# Substitutions in a minibinder against a putative exported protein from Bacteroides

Target, a putative exported protein from Bacteroides: MKTITFFKRVLASAALVSVCGFACATNNGKQFIHNDTMEGGKLVCREIYAMNDAASGILNPVKMYKYSYDTDQQKTVKSTYAWNIFKNTWETESRTVISRYETETSVEYSVWNKEKGSFDLSKKIYIHN

Starting binder, the initial reference: MLIATIFDENGEEIAEIIIEKDKNNIVRVTIYYKDGSEETFDFRAPEDVSYEELLDFLLDFLV

Predicted structure:
Amino acid sequence: MKTITFFKRVLASAALVSVCGFACATNNGKQFIHNDTMEGGKLVCREIYAMNDAASGILNPVKMYKYSYDTDQQKTVKSTYAWNIFKNTWETESRTVISRYETETSVEYSVWNKEKGSFDLSKKIYIHN
Amino acid sequence: MLIATIFDENGEEIAEIIIEKDKNNIVRVTIYYKDGSEETFDFRAPEDVSYEELLDFLLDFLV
């Protein structure tokens, strides 16, 4: 995974993209550009494209994230879609549910199972301060 | 400092993660796997990054 927002000064609200440090670990010649949709000051959709050749300006879709927020329940749902180059469409890839409690945050990561038509739990993560 | 515990689909613990940030915004992530191996990553985070934003970024690497 390399998500390069050429923001240097633009901070992705739900994803941390370093101005210098961790995002620049890939000087492999690939740049990533994103198109963000904001709603009420919150990121609700991020489309990520790869630009292999800046002179050509050709953008290839890579990933799309959609975010759903429930502030009453302190819950965020991040849905991840991957581009299918053969069908020219976004396909469901995974879902991350983040639930925030007073002293703990829990994260459920699930991966789309095409055969079942449903998500399979992959990992649970508990974070403590 | 944040401490995270990762469980697989069967509820079994597979890793523990320690996340530390110093006053220079250098973040150190240490991952302890159940087999006794470990990995450490250091990187510079932007100023004013919250632990929530940092965690969201790191989750893309952990899955």

All structures and effects on binding are computed, not measured.

## 1. Binder position 51

Valine in place of Tyr51 is predicted to leave the binder holding the target less tightly. Neither side chain makes steady target contact from this helix position, so although the pose shifts, the contacts do not explain the loss. The reference stands.

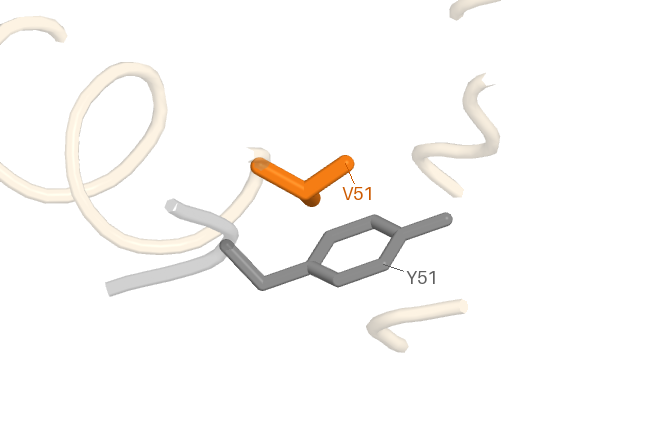
Valine in place of Tyr51, with the old side chain gray and the new orange; target residues, blue in other close-ups, are too distant to appear. Throughout, dashed lines are the polar contacts of just the one model drawn; the text follows the consensus of the predictions, so the two can differ.

## 2. Binder positions 3 and 51

With threonine in place of Ile3 and valine in place of Tyr51, predicted binding is roughly maintained. In the first strand, Thr3 keeps the backbone hydrogen bond to target His128, while Val51 grazes target Asn129. Comparison with mutant 1 suggests that threonine offsets the valine's cost, but neither is adopted.

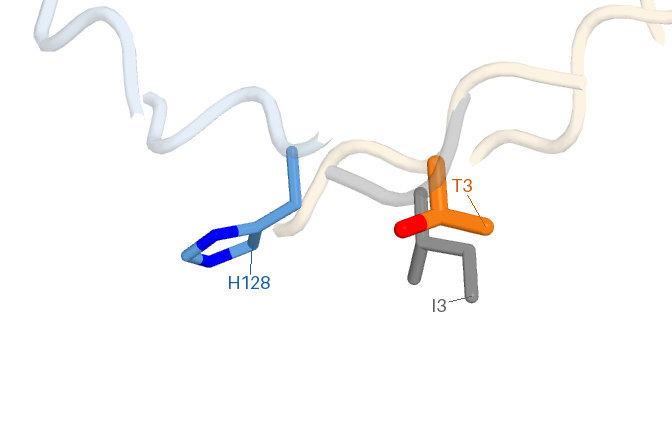
Threonine in place of Ile3, beside target His128.

## 3. Binder position 54

The mutant with threonine in place of Leu54 underperforms the reference in modelled binding and is dropped. Neither helix residue steadily contacts the target, yet the salt bridge to target Lys78 passes from binder Asp60 to Asp56. Threonine, a poorer helix former, may act indirectly.

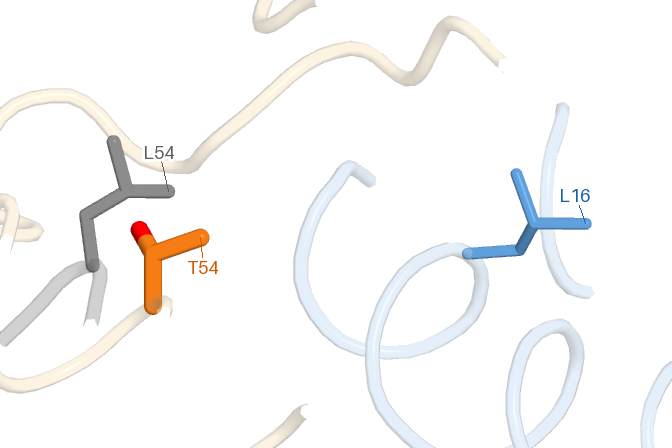
Threonine in place of Leu54, with target Leu16.

## 4. Binder positions 4 and 57

Leucine in place of Ala4 and isoleucine in place of Phe57 are expected to loosen binding. The larger Leu4 reaches target Ile125 as well as Ile127, but Ile57, in the helix, loses the ring's contact with target Leu16. Either could be responsible, and neither is kept.

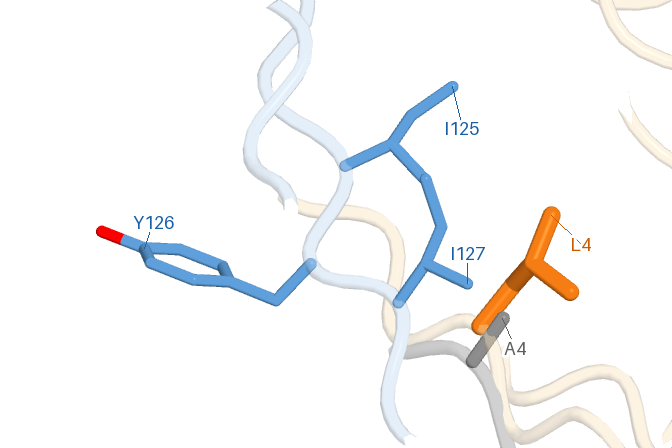
Leucine in place of Ala4, with target Ile125, Tyr126 and Ile127 and the old binder overlaid on the new pose.

## 5. Binder positions 55 and 63

With tyrosine in place of both Leu55 and Val63, computed binding is reduced. Tyr55 stays against target Ile127 and adds a hydrogen bond to target Thr105, while the terminal Tyr63 trades target Tyr109 for Lys78, Thr96 and Ile98. Binder Leu2, Leu59 and Asp60 each lose a contact, suggesting that the bulky rings unseat the binder. The reference is retained.

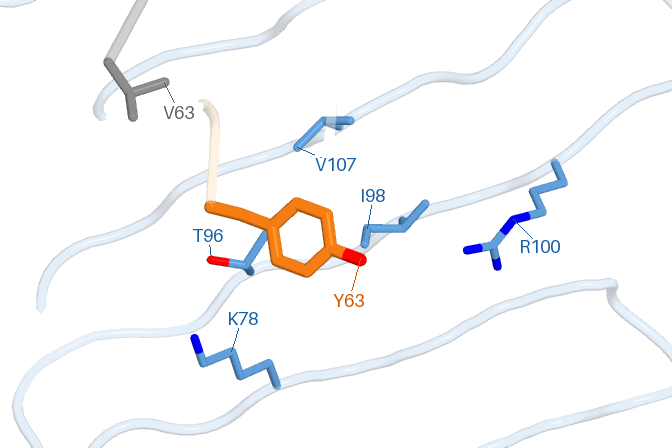
Tyrosine in place of Val63, near target Lys78, Thr96 and Ile98, with the old binder overlaid on the new pose.

## 6. Binder positions 5 and 7

The mutant with serine in place of Thr5 and alanine in place of Phe7 falls far below the reference in predicted binding and is discarded. Both strand positions keep their backbone hydrogen bonds, to target Tyr126 and Lys124 respectively, but Ala7 lacks the ring that lay against target Tyr126. That plausibly contributes, as may binder Glu9's lost backbone bond to target Ser122.

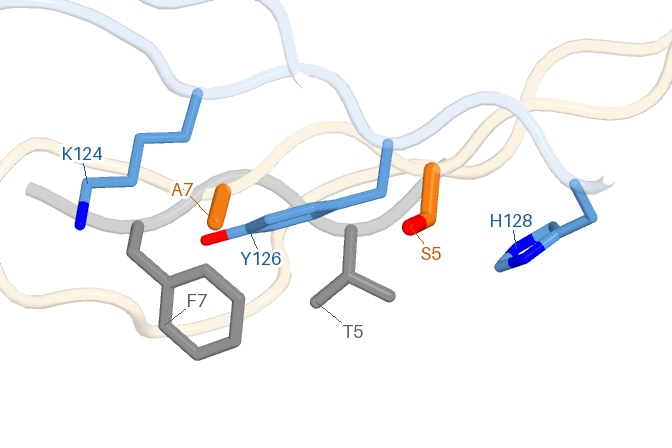
Serine in place of Thr5 and alanine in place of Phe7, with target Lys124, Tyr126 and His128.

## 7. Binder positions 60 and 62

Histidine in place of Asp60 and proline in place of Leu62 are predicted to weaken the binder's hold. His60 gives up the salt bridge to target Lys78 and only brushes target Phe6 and Lys123. Pro62 rests on target Phe6, where leucine merely grazed Lys123, but may fray the helix end. Neither is adopted.

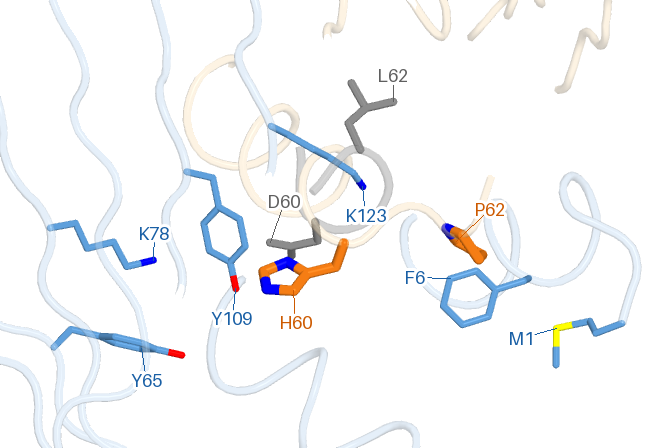
Histidine in place of Asp60 and proline in place of Leu62, with target residues including Phe6, Lys78 and Lys123.

## 8. Binder positions 4 and 55

With arginine in place of Ala4 and proline in place of Leu55, modelled binding is sharply reduced, so the reference stands. Both original residues lie against target Ile127, whereas the mutant cannot be placed reliably. A long, charged side chain may crowd that nonpolar site, and proline may break the helix.

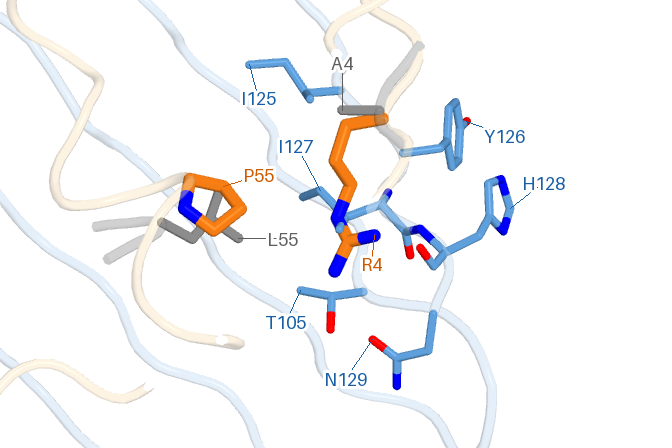
Arginine in place of Ala4 and proline in place of Leu55, overlaid on the earlier pose near target Thr105 and Ile127.

## 9. Binder positions 2 and 53

The mutant with phenylalanine in place of Leu2 and arginine in place of Glu53 trails the reference in computed binding and is set aside. Phe2 keeps leucine's contact with target Asn129 but loses target Ile127, perhaps through a poorer fit. Helix position 53 has no steady partner either way, though its charge reversal could still matter.

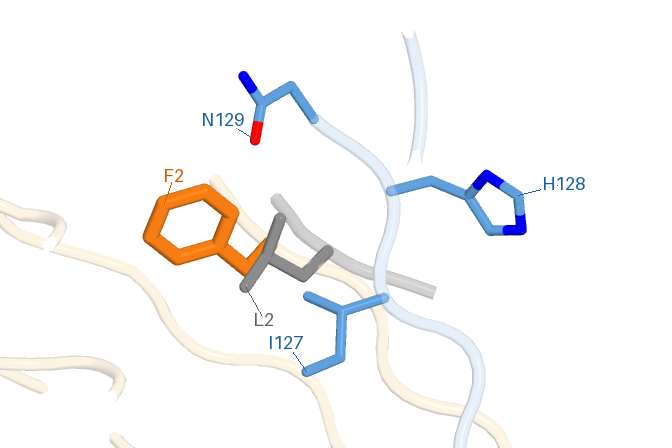
Phenylalanine in place of Leu2, with target Ile127, His128 and Asn129.

## 10. Binder positions 6 and 57

Leucine in place of Ile6 and methionine in place of Phe57 are expected to leave binding less tight. Leu6 keeps target Ile125 and adds Lys123, but Met57 loses target Leu16, and binder Leu2 leaves target Ile127. As in mutant 4, the missing ring is a possible cause that is not isolated. Neither is kept.

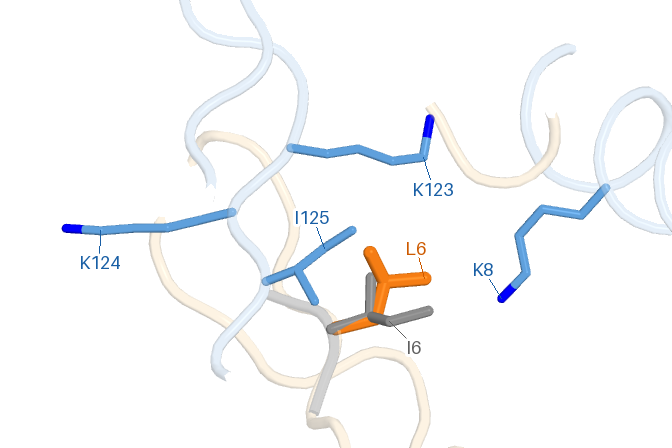
Leucine in place of Ile6, near target Lys123 and Ile125, with the old binder overlaid on the new pose.

## 11. Binder position 35

With lysine in place of Asp35, predicted binding is essentially maintained. This loop position has no lasting target contact with either charge, which probably explains its tolerance. The reference is unchanged.

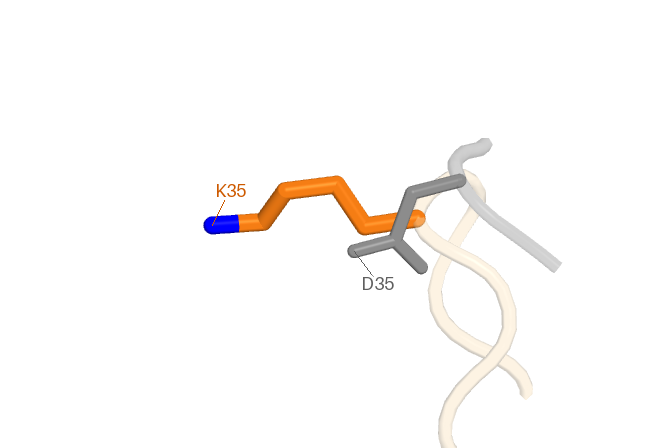
Lysine in place of Asp35, with no target residue near enough to draw.

## 12. Binder positions 3 and 7

The mutant with methionine in place of Ile3 and tyrosine in place of Phe7 underperforms the reference in modelled binding and is dropped. The strand pairing slips by two residues: position 7 bonds to the backbone of target Tyr126 instead of Lys124, and binder Thr5 to target His128 instead of Tyr126. Binder positions 3 and 9 lose their backbone bonds to the target, so the shorter pairing is a likely cause.

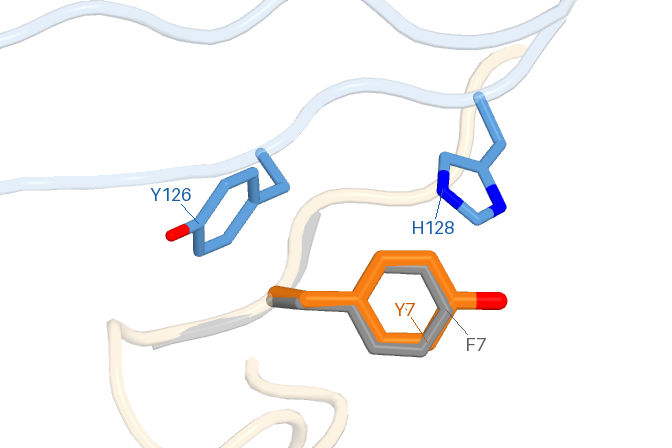
Tyrosine in place of Phe7, with target Tyr126 and His128 and the old binder overlaid on the new pose.

## 13. Binder position 7

Lysine in place of Phe7 is predicted to leave binding far weaker, and Phe7 stays. Phenylalanine pairs with the backbone of target Lys124 and lies against target Tyr126, whereas the mutant has no dependable pose. Together with mutant 6, this suggests that a flat, nonpolar ring matters here.

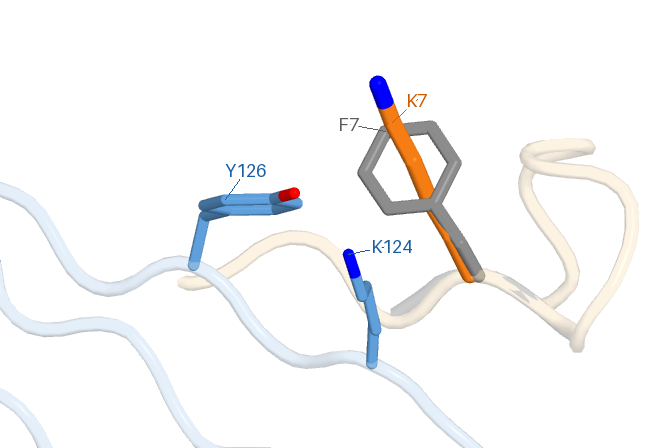
Lysine in place of Phe7, overlaid on the earlier pose with target Lys124 and Tyr126.

## 14. Binder position 55

With glutamate in place of Leu55, computed binding is enhanced. Glu55 preserves leucine's contact with target Ile127 and adds a salt bridge to target Arg100, plus packing and a hydrogen bond with target Thr105. Its nonpolar stem and charged tip appear to suit this mixed surface. Binder Leu62 and Val63 gain packing, although binder Asp60 loses its bridge to target Lys78. This mutant becomes the reference.

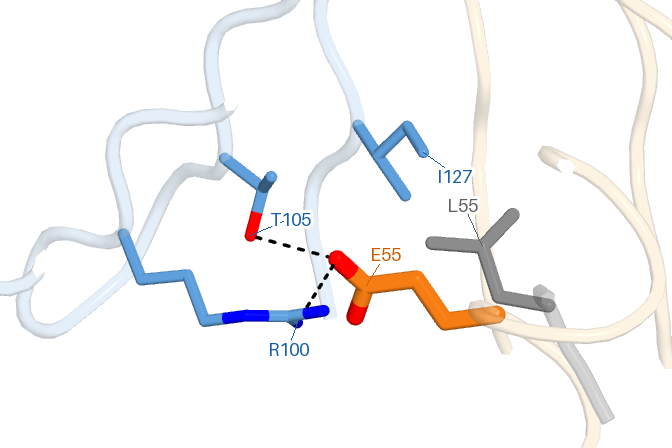
Glutamate in place of Leu55, with target Arg100, Thr105 and Ile127 and the old binder overlaid on the new pose.

## 15. Binder position 43

The mutant with proline in place of Phe43 falls far short of the new reference in predicted binding and is discarded. Phe43, in the fourth strand, has no steady target contact, yet the mutant cannot be positioned with confidence. Proline lacks the amide hydrogen used in strand pairing and may damage the binder's own fold.

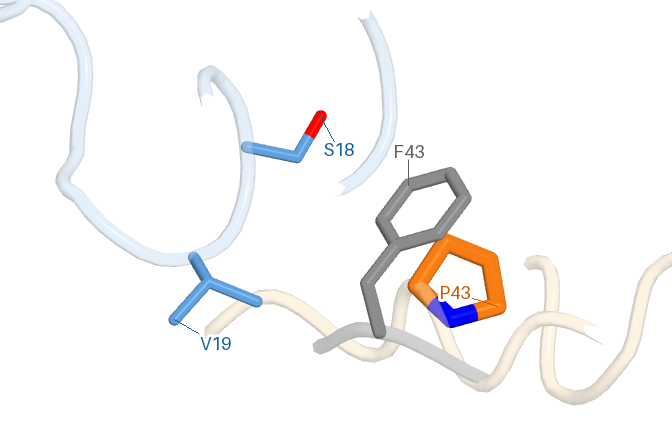
Proline in place of Phe43, overlaid on the earlier pose with target Ser18 and Val19.

## 16. Binder positions 51 and 63

Valine in place of Tyr51 and leucine in place of Val63 are expected to tighten binding. Position 51 only skims target Asn129 before and after. Leu63 keeps target Tyr109 and exchanges target Thr96 for the more hydrophobic Ile125, while binder Ala4, Glu9 and Glu52 gain packing and Leu59, Phe61 and Leu62 lose contacts. Leucine's reach may help, but it is not tested alone, so the gain belongs to the pair. Both enter the reference.

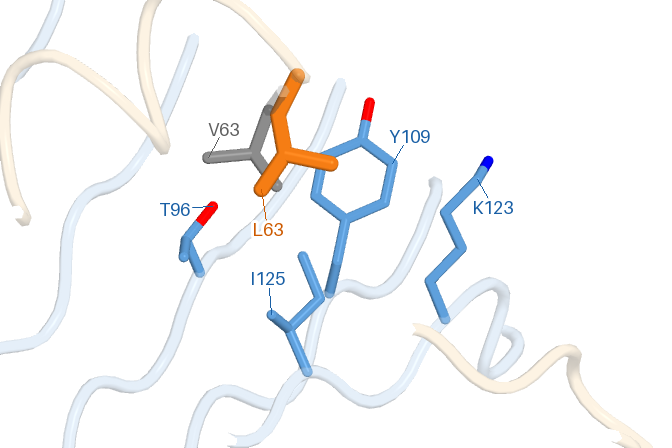
Leucine in place of Val63, with target Thr96, Tyr109, Lys123 and Ile125.

## 17. Binder position 55

With tyrosine in place of Glu55, modelled binding is greatly reduced, and glutamate stays. Tyr55 keeps none of the contacts with target Arg100, Thr105 and Ile127. Tyrosine does reach the latter two in mutant 5, but it cannot form a salt bridge in either setting, suggesting that the negative charge matters.

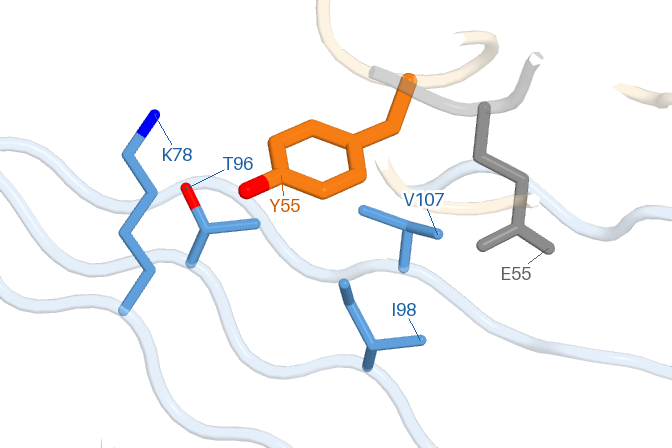
Tyrosine in place of Glu55, with target Lys78, Thr96, Ile98 and Val107 and the old binder overlaid on the new pose.

## Final design and target preferences

The best design is mutant 16: MLIATIFDENGEEIAEIIIEKDKNNIVRVTIYYKDGSEETFDFRAPEDVSVEELEDFLLDFLL

It differs from the start by Val51, Glu55 and Leu63, and is predicted to bind far better, with a confidently modelled interface.

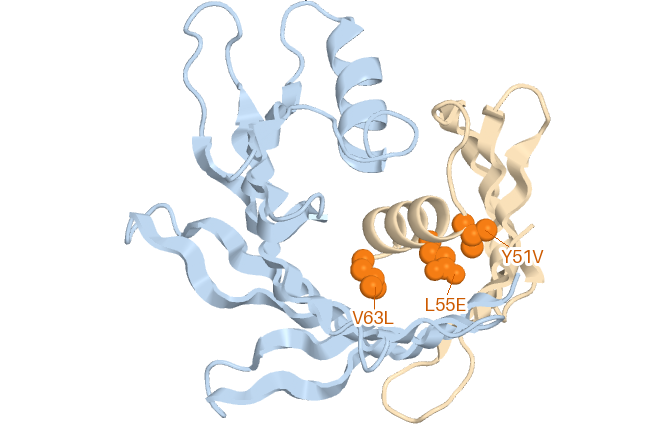
The final complex, with the target pale blue, the binder pale orange and the side chains that differ from the start as orange spheres.

The predictions favor a binder that pairs with the target's terminal strand, using the backbone at positions 3, 5, 7 and 9 to bond with target His128, Tyr126, Lys124 and Ser122. Along this stretch they favor phenylalanine at 7 against target Tyr126, with the aliphatic Leu2, Ala4 and Ile6 covering target Ile127 and Ile125.

On the binder's helix, they favor glutamate over leucine or tyrosine at 55, facing target Arg100 and Thr105. In the final model, binder Glu52 and Asp56 also bridge to target Arg100, and binder Asp60 to target Lys78. Leucines supply the nonpolar contacts, at 59 against target Ile98 and Val107 and at 63 against target Tyr109 and Ile125.

The predictions disfavor lysine at 7, threonine at 54 and proline at 43. Less certainly, since the evidence comes from paired substitutions, they also argue against putting proline in the helix, replacing binder Phe57 or shifting the register of the paired strand.